# Antibody substitutions against CsbD: a trial-by-trial reading

Target, general stress protein CsbD from Bacteroidales bacterium: MNKYVKPSRNDQIWIDQKEKLLLRYSDLSDTDLYFEAGRKREMIERLGVKLGKSDAEMYLIFKSLN

Starting binder, an antibody Fv with heavy chain (HC) and light chain (LC), each numbered sequentially: VH: QVQLQESGPGLVKPSETLSLTCTVSGGSLRNSLLTWIRQPPGKGLEWIGYIFYGLSPNYNPSLKSRVTISVDTSKSQFSLKLSSVTAADTAVYYCATIDLGTKSRDPTEFVWGHGTTVTVSS VL: DIQMTQSPSSVSASVGDRVTITCRASQGVIGLLAWYQQKPGKAPKLLIYAASILQSGVPSRFSGSGSGTDFTLTISSLQPEDFATYYCQQLYDNPWTFGQGTKVEIK

Folding the sequences together gives this model.
């Protein structure tokens, strides 16, 4: 029987947030939300530019996803 | 243009539940932080809480045990219930929405209702 | 709770004056700061959000600045319709607290 790896709690939180972002913002895609390990902040900055939101507004958006 | 109007009883007896409804026209409830704020007579503003549709609400810890915010998208309404009221809950109650947008470059929009006075008295 | 302290509590000013109101947070709020104008018997009206972003329809004589803990609302040339009470609010951490207000009144 193969073991399977469950996402960590942080990974699951991100998976949930990503799904909510894709539902909320109709012109976002999976590629807009892609990042390499350790580079999530850079993705959030690119997302802010795409959405036309300041860093403060982006924080509020992410807080509203929980 | 998005418009908000609070409604509900203006007089509530102590120990009972205050119940208010905010009716939203010209916009969608699904993409906004649906917020309640109050202002006691002659005093400043107190944030009560918000809900984003389909997610867990966020309540002011000072009120959390007595507060419920709920949404009815079919009626384009969201509501406030505050249980076990006392004279300290007498205030003007405002609903408000913060629209964070649904597309790239949608602006952030804050809209407030007109306010409704609730008096808690025997 | 993050305490928001406004200064001054009131200001007496004439039409055409430059008016500056400050708001200090007890801890950093990363620019998640709104400014409101409230006239007697009316709901608050948003002027500035995210510390410096002017709400659509708000006259350009209103501006906001600051980050972290110290924020300023400026009215560059006070007009008769600007006599009101002004509030700041942080939207960074629960509860989203307001300042106590600053009343701007006719000298």
């Amino acid at each position: 029987m193969n073991k399977y790896v469950k996402p960590s709690r942080n990974d699951q939180i991100w998976i949930d947030q990503k799904e909510k972002l894709l539902l909320r913002y109709s012109d976002l895609s999976d590629t807009d939300l892609y990042f390499e390990a350790g580079r999530k902040r850079e993705m959030i900055e690119r997302l802010g530019v795409k959405l036309g939101k300041s860093d403060a507004e982006m924080y509020l958006i992410f807080k509203s996803l929980n | 243009q998005v418009q908000l109007q609070e409604s509900g009883p203006g007089l509530v007896k102590p120990s009972e539940t205050l119940s208010l409804t905010c009716t939203v026209s010209g916009g969608s409830l699904r993409n906004s932080l649906l917020t309640w704020i109050r202002q006691p007579p002659g005093k400043g503003l107190e944030w009560i809480g918000y809900i984003f549709y389909g997610l867990s609400p966020n309540y002011n810890p000072s009120l959390k045990s007595r507060v419920t915010i709920s949404v009815d998208t079919s009626k384009s309404q969201f509501s406030l219930k505050l249980s076990s009221v006392t004279a300290a809950d007498t205030a003007v109650y405002y609903c408000a929405t913060i629209d964070l947008g649904t597309k790239s470059r949608d602006p952030t929009e804050f809209v407030w209702g007109h306010g409704t006075t609730v008096t808690v008295s025997s | 709770d993050i305490q928001m302290t406004q200064s001054p509590s009131s200001v007496s000013a004439s039409v055409g004056d430059r008016v500056t109101i400050t708001c200090r947070a007890s801890q950093g709020v990363i620019g998640l700061l709104a400014w409101y104008q409230q006239k007697p018997g009316k709901a608050p009206k948003l002027l500035i959000y995210a510390a410096s972003i002017l709400q659509s329809g708000v006259p350009s004589r209103f501006s906001g600045s600051g980050s972290g803990t110290d924020f300023t609302l400026t009215i560059s040339s006070l007009q008769p319709e600007d006599f009101a009470t002004y509030y700041c609010q942080q939207l960074y951490d629960n509860p989203w607290t307001f300042g106590q207000g600053t009343k701007v009144e006719i000298k």

Every structure and every outcome below was computed; no laboratory binding measurement stands behind any of them.

## Trial 1: CDR-H3 and CDR-L1

HC Leu100→Tyr + LC Leu32→Asp, tried on the starting design as the first reference, brought a large predicted loss. The reference stayed. HC Leu100 had packed on target Leu60 and Ile61, with backbone H-bonds to target Tyr25 and Lys53. LC Leu32 had packed on target Ala56, Tyr59 and Leu60. The modelling found no reliable pose for the variant, so its new contacts cannot be read. A likely factor was Asp's charge in a greasy patch, though the pair was not separated.

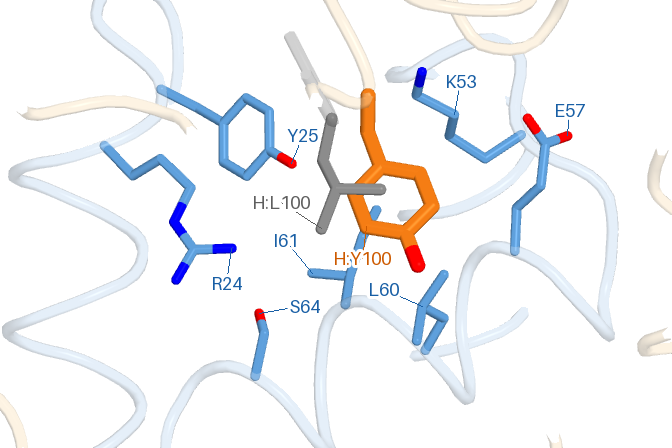
HC Leu100→Tyr laid onto the earlier design's pose, old side chain gray, new one orange, and target residues including Tyr25, Lys53, Leu60 and Ile61 blue. Here and below, any dashes link polar atoms that lie close in one sampled model; the text follows the consensus of the predictions, so the two can differ.

## Trial 2: CDR-L1 and CDR-L3

LC Gly31→Glu + LC Asn94→Asp gave a predicted gain and became the new reference. Before, Gly31 only grazed target Ala56, and Asn94 made slight contact with target Lys63. Afterwards Glu31 H-bonded to target Tyr4 and packed against it, while Asp94 formed a salt bridge with Lys63. LC Ile30 also reached Tyr4 and Ala56. In exchange, neighboring LC Asp93 lost its own salt bridge with Lys63, and HC Leu33 lost its packing on Leu60. Asp's negative charge plausibly suited Lys63 better than neutral Asn did, but the two substitutions share the credit.

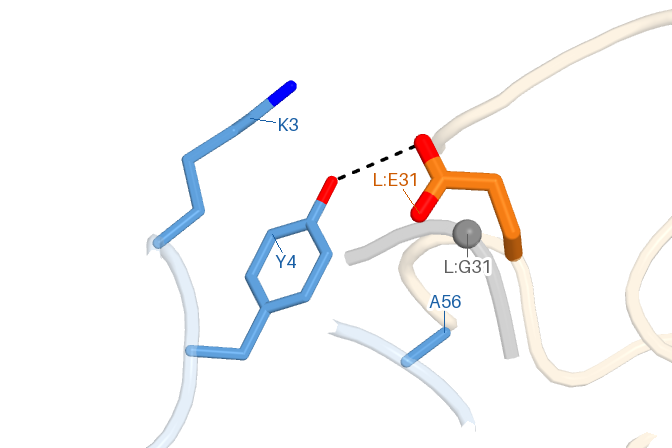
LC Gly31→Glu with target Lys3, Tyr4 and Ala56.

## Trial 3: CDR-H3 and CDR-L1

With HC Ser104→His + LC Ile30→Phe came a predicted loss, and the reference was kept. HC Ser104 had H-bonded to target Asp27 through both backbone and side chain, and had packed on target Lys50. His104 kept only a side-chain H-bond to the backbone of Lys50. LC Phe30 held none of Ile30's contacts with target Tyr4, Ala56 and Tyr59. HC Thr102 also lost its two H-bonds to target Ser26. The missing Asp27 bonds may explain part of the loss; the contacts do not show how much belonged to each substitution.

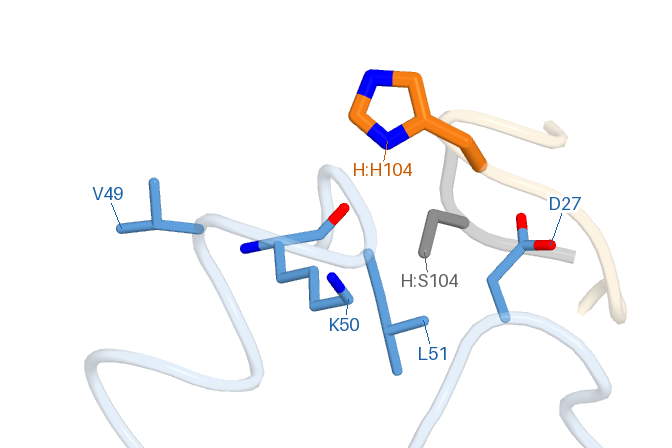
HC Ser104→His with target Asp27, Val49, Lys50 and Leu51.

## Trial 4: CDR-H3 and CDR-L3

HC Asp106→Tyr + LC Asp94→Pro led to a large predicted loss, leaving the reference as it was. HC Asp106 had contributed a backbone H-bond to target Lys53, and LC Asp94 the salt bridge with Lys63. No trustworthy pose emerged for the variant. Pro carries no charge to pair with Lys63, which probably hurt, but Tyr106 was changed at the same time and may have been equally to blame.

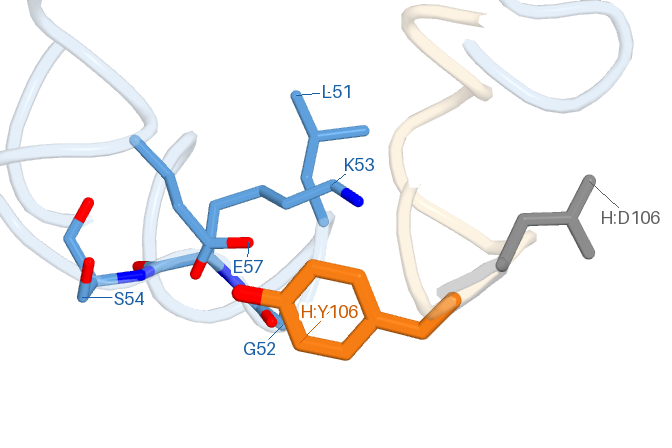
HC Asp106→Tyr laid onto the earlier design's pose, with target Leu51, Gly52, Lys53, Ser54 and Glu57.

## Trial 5: CDR-H2 and CDR-H3

A predicted gain followed HC Leu55→Gln + HC Arg105→Lys, which became the new reference. Leu55 had packed on target Lys20 and Leu65; Gln55 kept that packing and added a side-chain H-bond to the backbone of target Ser64. Arg105 had shared a backbone-to-backbone H-bond with target Leu51; Lys105 kept it, and its side chain H-bonded to the backbone of target Val49. Gln's polar end can form H-bonds that Leu's cannot, a reasonable explanation for part of the gain. Nothing here divides the benefit between the two positions.

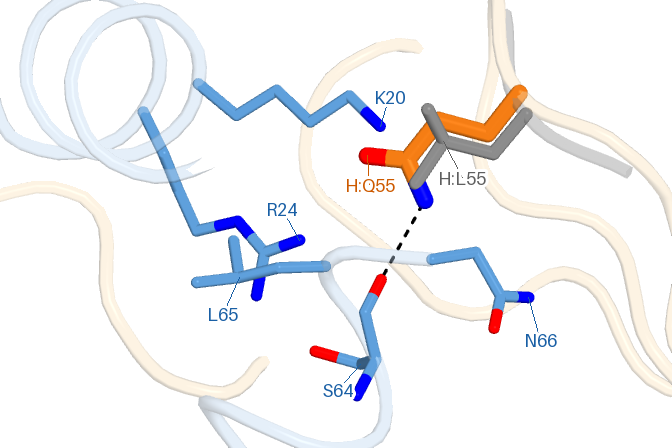
HC Leu55→Gln with target Lys20, Arg24, Ser64, Leu65 and Asn66.

## Trial 6: CDR-H3 and CDR-L1

HC Asp106→Phe + LC Leu32→Phe caused a large predicted loss, so nothing was carried forward. The reference had Asp106's backbone H-bond to target Lys53 and Leu32's packing on target Ala56, Tyr59 and Leu60. The variant's placement was too uncertain to interpret. Phe is hydrophobic like Leu, so greasiness alone was not enough at LC 32; its larger ring may have crowded the site, although Phe106 could also have done the damage.

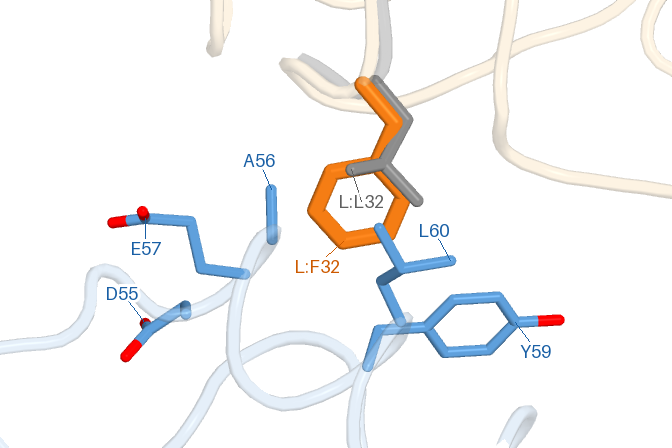
LC Leu32→Phe laid onto the earlier design's pose, with target Asp55, Ala56, Glu57, Tyr59 and Leu60.

## Trial 7: CDR-H2 and CDR-H3

HC Gln55→Leu + HC Leu100→Gly produced a large predicted loss; the reference held. The first substitution restored the starting residue, giving up a side chain able to H-bond to the backbone of target Ser64. The second removed the side chain that packed on target Leu60 and Ile61. Again the model offered no dependable pose. Gly has nothing to fill that greasy contact, a probable contributor, but the double change prevents a firm verdict on either position.

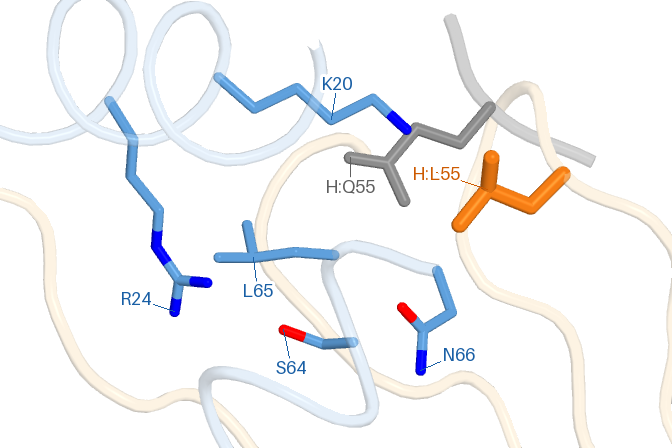
HC Gln55→Leu with target Lys20, Arg24, Ser64, Leu65 and Asn66.

## Trial 8: CDR-H3 and CDR-L1

For HC Lys105→Tyr + LC Leu32→Asp the result was a large predicted loss, and the reference remained. Lys105 had H-bonded to the backbone of target Val49 through its side chain and to target Leu51 through its backbone. Leu32 had its usual packing on target Ala56, Tyr59 and Leu60. The variant's pose was unreliable. As in Trial 1, a charged Asp probably fitted poorly among these largely hydrophobic neighbors, but Tyr105's share is unknown.

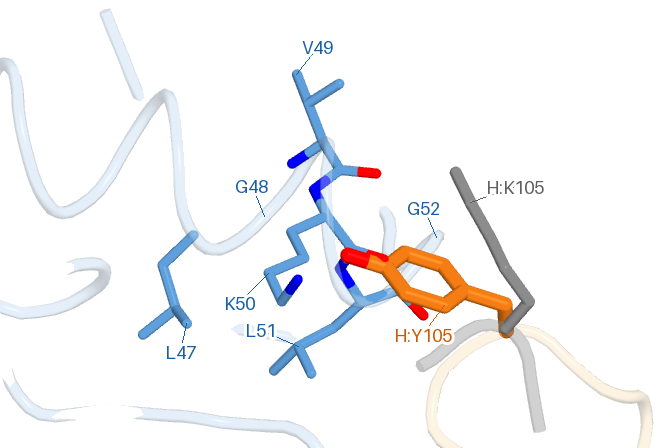
HC Lys105→Tyr laid onto the earlier design's pose, with target Val49, Lys50, Leu51 and nearby residues.

## Trial 9: CDR-H3 and CDR-L1

HC Pro107→Ala + LC Ile30→Thr met a large predicted loss and was not adopted. HC position 107 made only slight contact with target Lys53 before and after. LC Thr30, however, lost Ile30's packing on target Tyr4, Ala56 and Tyr59, and neighboring Glu31 lost its contacts with Tyr4. Thr is smaller and more polar than Ile, so it may have been a poorer partner for this surface. The contacts point toward LC 30 without proving it.

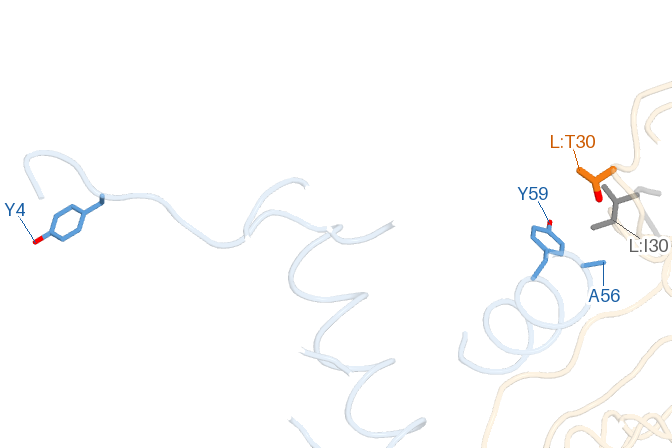
LC Ile30→Thr with target Tyr4, Ala56 and Tyr59.

## Trial 10: CDR-H2 and CDR-H3

HC Phe52→Glu + HC Asp106→Ala left the prediction essentially unchanged, and the reference was retained. Phe52 had packed on target Arg24; Glu52 formed a salt bridge with it instead, as opposite charges can. Ala106 preserved Asp106's backbone H-bond to target Lys53. Elsewhere, HC Gln55 lost its H-bond to Ser64's backbone and its packing on Leu65. These gains and losses may have balanced.

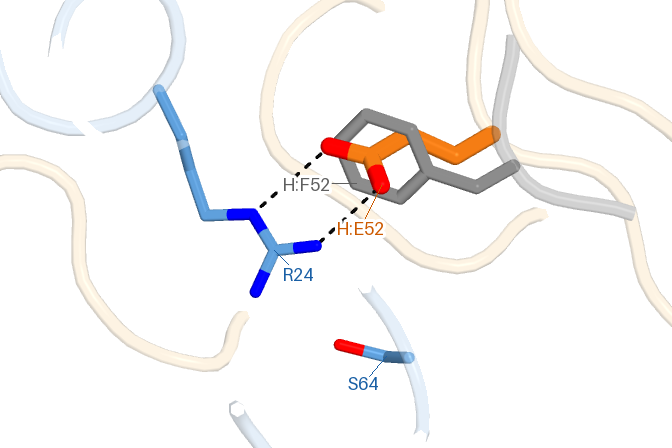
HC Phe52→Glu with target Arg24 and Ser64.

## Trial 11: CDR-H3 and CDR-L1

HC Thr102→Ser + LC Leu32→Val earned a predicted gain and became the new reference. Ser102 kept both of Thr102's backbone H-bonds to target Ser26. Val32 still packed on target Ala56 and Tyr59 but released Leu60, which LC Leu91 then contacted. HC Gln55 also gained an H-bond to target Arg24. Val is smaller than Leu yet still hydrophobic, which may have suited this site; the substitutions were not tested apart.

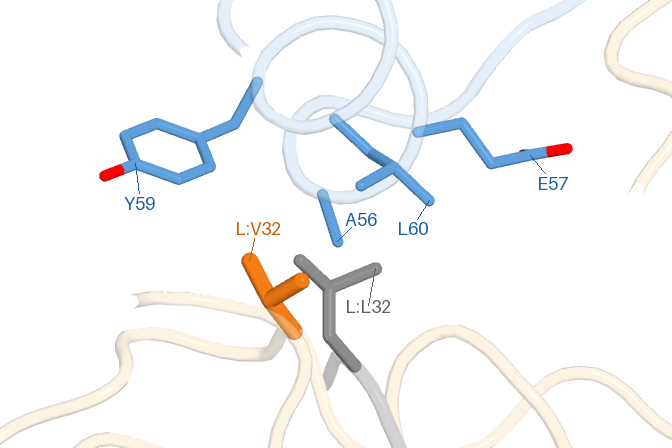
LC Leu32→Val with target Ala56, Glu57, Tyr59 and Leu60.

## Trial 12: CDR-H2 and CDR-L3

HC Tyr50→Pro + LC Tyr92→Phe incurred a large predicted loss, and the reference stood. Tyr50 had packed on target Ser64, whereas Pro50 held no lasting contact. Phe92 kept Tyr92's packing on target Tyr59 and its backbone H-bond there, adding another to Lys63. HC Gln55 lost its packing on Lys20. Pro's lack of an aromatic ring may have mattered, and the contacts cast more suspicion on HC 50 than on LC 92.

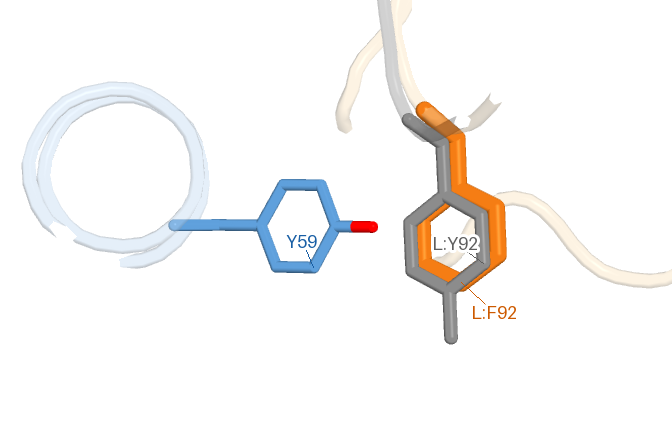
LC Tyr92→Phe with target Tyr59.

## Trial 13: CDR-H3 and CDR-L2

HC Asp106→Arg + LC Ala50→Phe suffered a large predicted loss, so the reference did not change. Arg106 retained the backbone H-bond to target Lys53. Phe50 replaced Ala50's slight touches with packing on target Ala56, Glu57 and Leu60, yet LC Tyr49 lost its packing on Glu57 and HC Ser104 its packing on Lys50. Added bulk at both positions may have disturbed the surroundings; more contact at one residue did not ensure a better prediction.

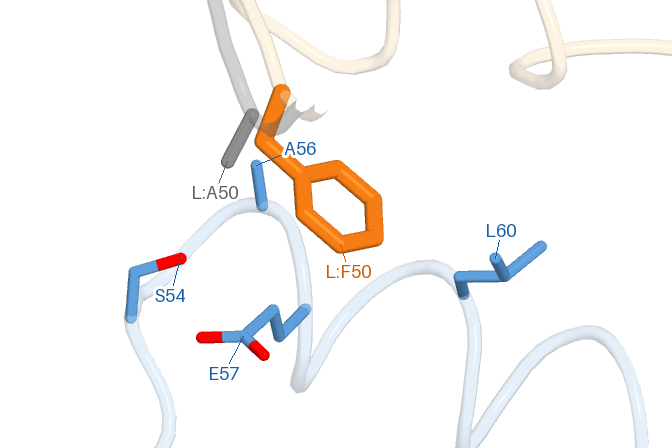
LC Ala50→Phe with target Ser54, Ala56, Glu57 and Leu60.

## Trial 14: two positions in CDR-H3

HC Leu100→Ile + HC Thr108→Asn resulted in a large predicted loss; the reference was unaltered. Ile100 kept the backbone H-bond to target Tyr25 and packing on Ile61, but exchanged Leu60 for Arg24. Asn108 lost Thr108's side-chain H-bonds to target Lys53 and Glu57. HC Ser102's H-bonds to Ser26 vanished too. Ile's different branching may have altered the packing, though the loss at position 108 is an equally plausible cause.

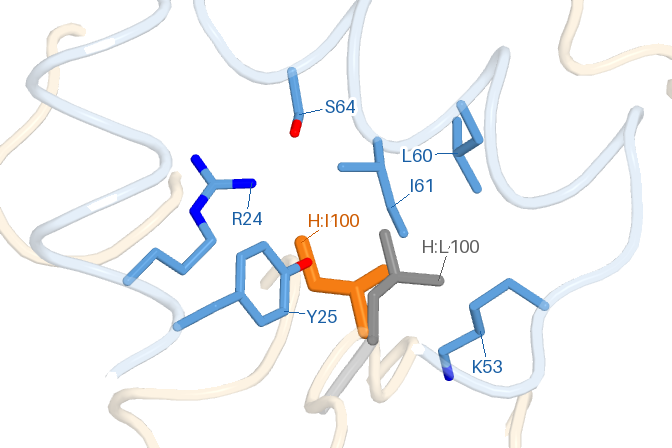
HC Leu100→Ile with target Arg24, Tyr25, Lys53, Leu60, Ile61 and Ser64.

## Trial 15: two positions in CDR-H3

HC Ser104→Asn + HC Asp106→Glu registered a predicted loss, and the reference persisted. Asn104 lost both H-bonds to target Asp27 and touched Lys50 and Leu51 only lightly. Glu106 kept the backbone H-bond to target Lys53. HC Ser102 again lost its bonds to Ser26. The lost Asp27 bonds may have contributed; why polar Asn failed to keep them is not evident from the contacts.

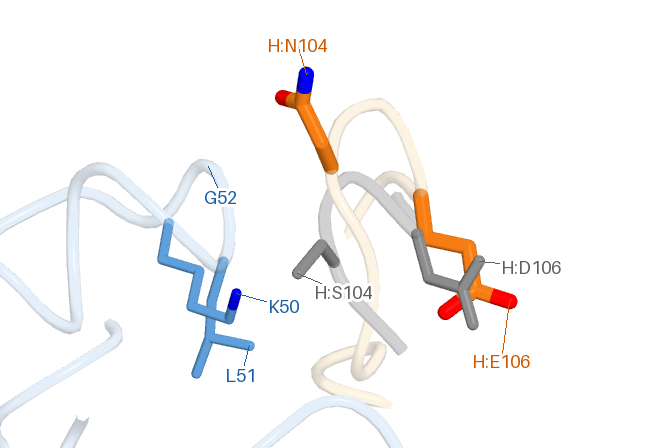
HC Ser104→Asn + HC Asp106→Glu, with the old binder laid onto the new pose and target Lys50, Leu51 and Gly52.

## Trial 16: two positions in CDR-H3

HC Gly101→Thr + HC Ser102→Asp came out with a large predicted loss, and the reference was preserved. Gly101 had lightly touched target Arg24 and Tyr25, while Ser102 had made two backbone H-bonds to Ser26. No convincing pose was obtained. Thr adds a side chain where Gly has none, so crowding is possible, but Asp102 cannot be excluded as the cause.

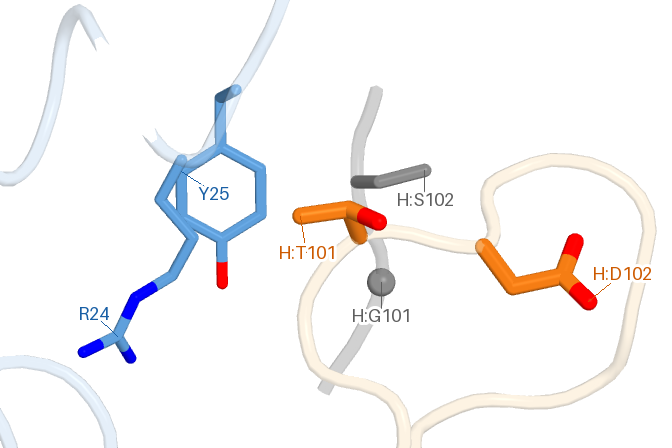
HC Gly101→Thr + HC Ser102→Asp laid onto the earlier design's pose, with target Arg24 and Tyr25.

## Trial 17: two positions in CDR-H3

HC Ser102→Gln + HC Ser104→Phe made next to no predicted difference, and the reference was kept. Gln102 lost both H-bonds to target Ser26. Phe104 gave up Ser104's side-chain H-bond to Asp27 but kept the backbone one, and it packed on Asp27, Leu28, Lys50 and Leu51. Phe's larger surface may have compensated for the lost H-bonds.

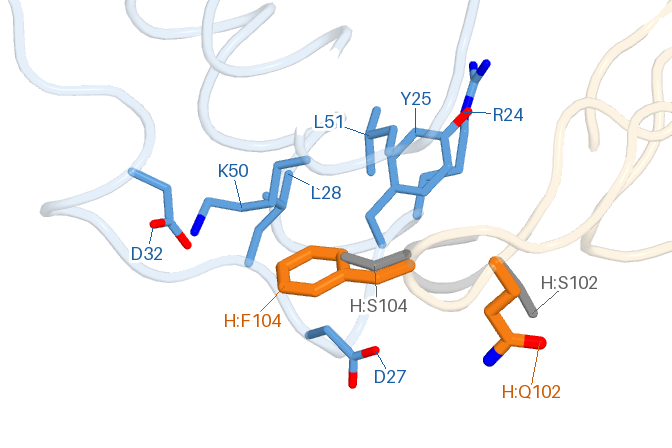
HC Ser102→Gln + HC Ser104→Phe with target Arg24, Tyr25, Asp27, Leu28, Lys50 and Leu51 among those shown.

## The final design

The overall best was the design from Trial 11, a large predicted gain over the start. It combined HC Leu55→Gln, Thr102→Ser and Arg105→Lys with LC Gly31→Glu, Leu32→Val and Asn94→Asp.

Final binder: VH: QVQLQESGPGLVKPSETLSLTCTVSGGSLRNSLLTWIRQPPGKGLEWIGYIFYGQSPNYNPSLKSRVTISVDTSKSQFSLKLSSVTAADTAVYYCATIDLGSKSKDPTEFVWGHGTTVTVSS VL: DIQMTQSPSSVSASVGDRVTITCRASQGVIEVLAWYQQKPGKAPKLLIYAASILQSGVPSRFSGSGSGTDFTLTISSLQPEDFATYYCQQLYDDPWTFGQGTKVEIK

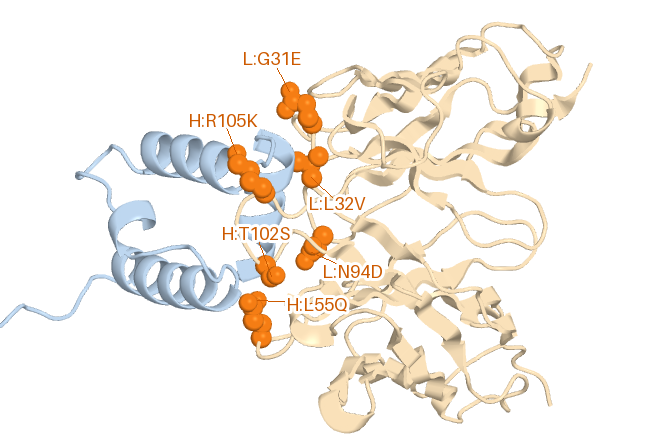
The whole final complex, target pale blue and binder pale orange, with the side chains that differ from the start as orange spheres.

## What this target wants from a binder

The predictions favored a medium-sized hydrophobic side chain at LC 32, against target Ala56 and Tyr59: Val came with a gain, Asp and Phe with large losses. Ile at LC 30 and Leu at HC 100 also looked worth keeping, since every replacement tried there accompanied a loss. An acidic residue at LC 94 suited target Lys63. All these lessons come from paired substitutions and keep that doubt.

On the heavy chain, the predictions favored Gln at 55, able to H-bond around Ser64 and Arg24, and Lys at 105, reaching Val49's backbone. Small Ser served well at 102 and 104, beside Ser26 and Asp27, but the unchanged result with Gln102 and Phe104 suggests neither was indispensable. At HC 106 the backbone H-bond to Lys53 survived Ala, Arg and Glu; Ala was tolerated, while Tyr, Phe and Arg accompanied large losses. Bulk there is best avoided, as is a charge at LC 32. Pro at HC 50 and Phe at LC 50 also look risky.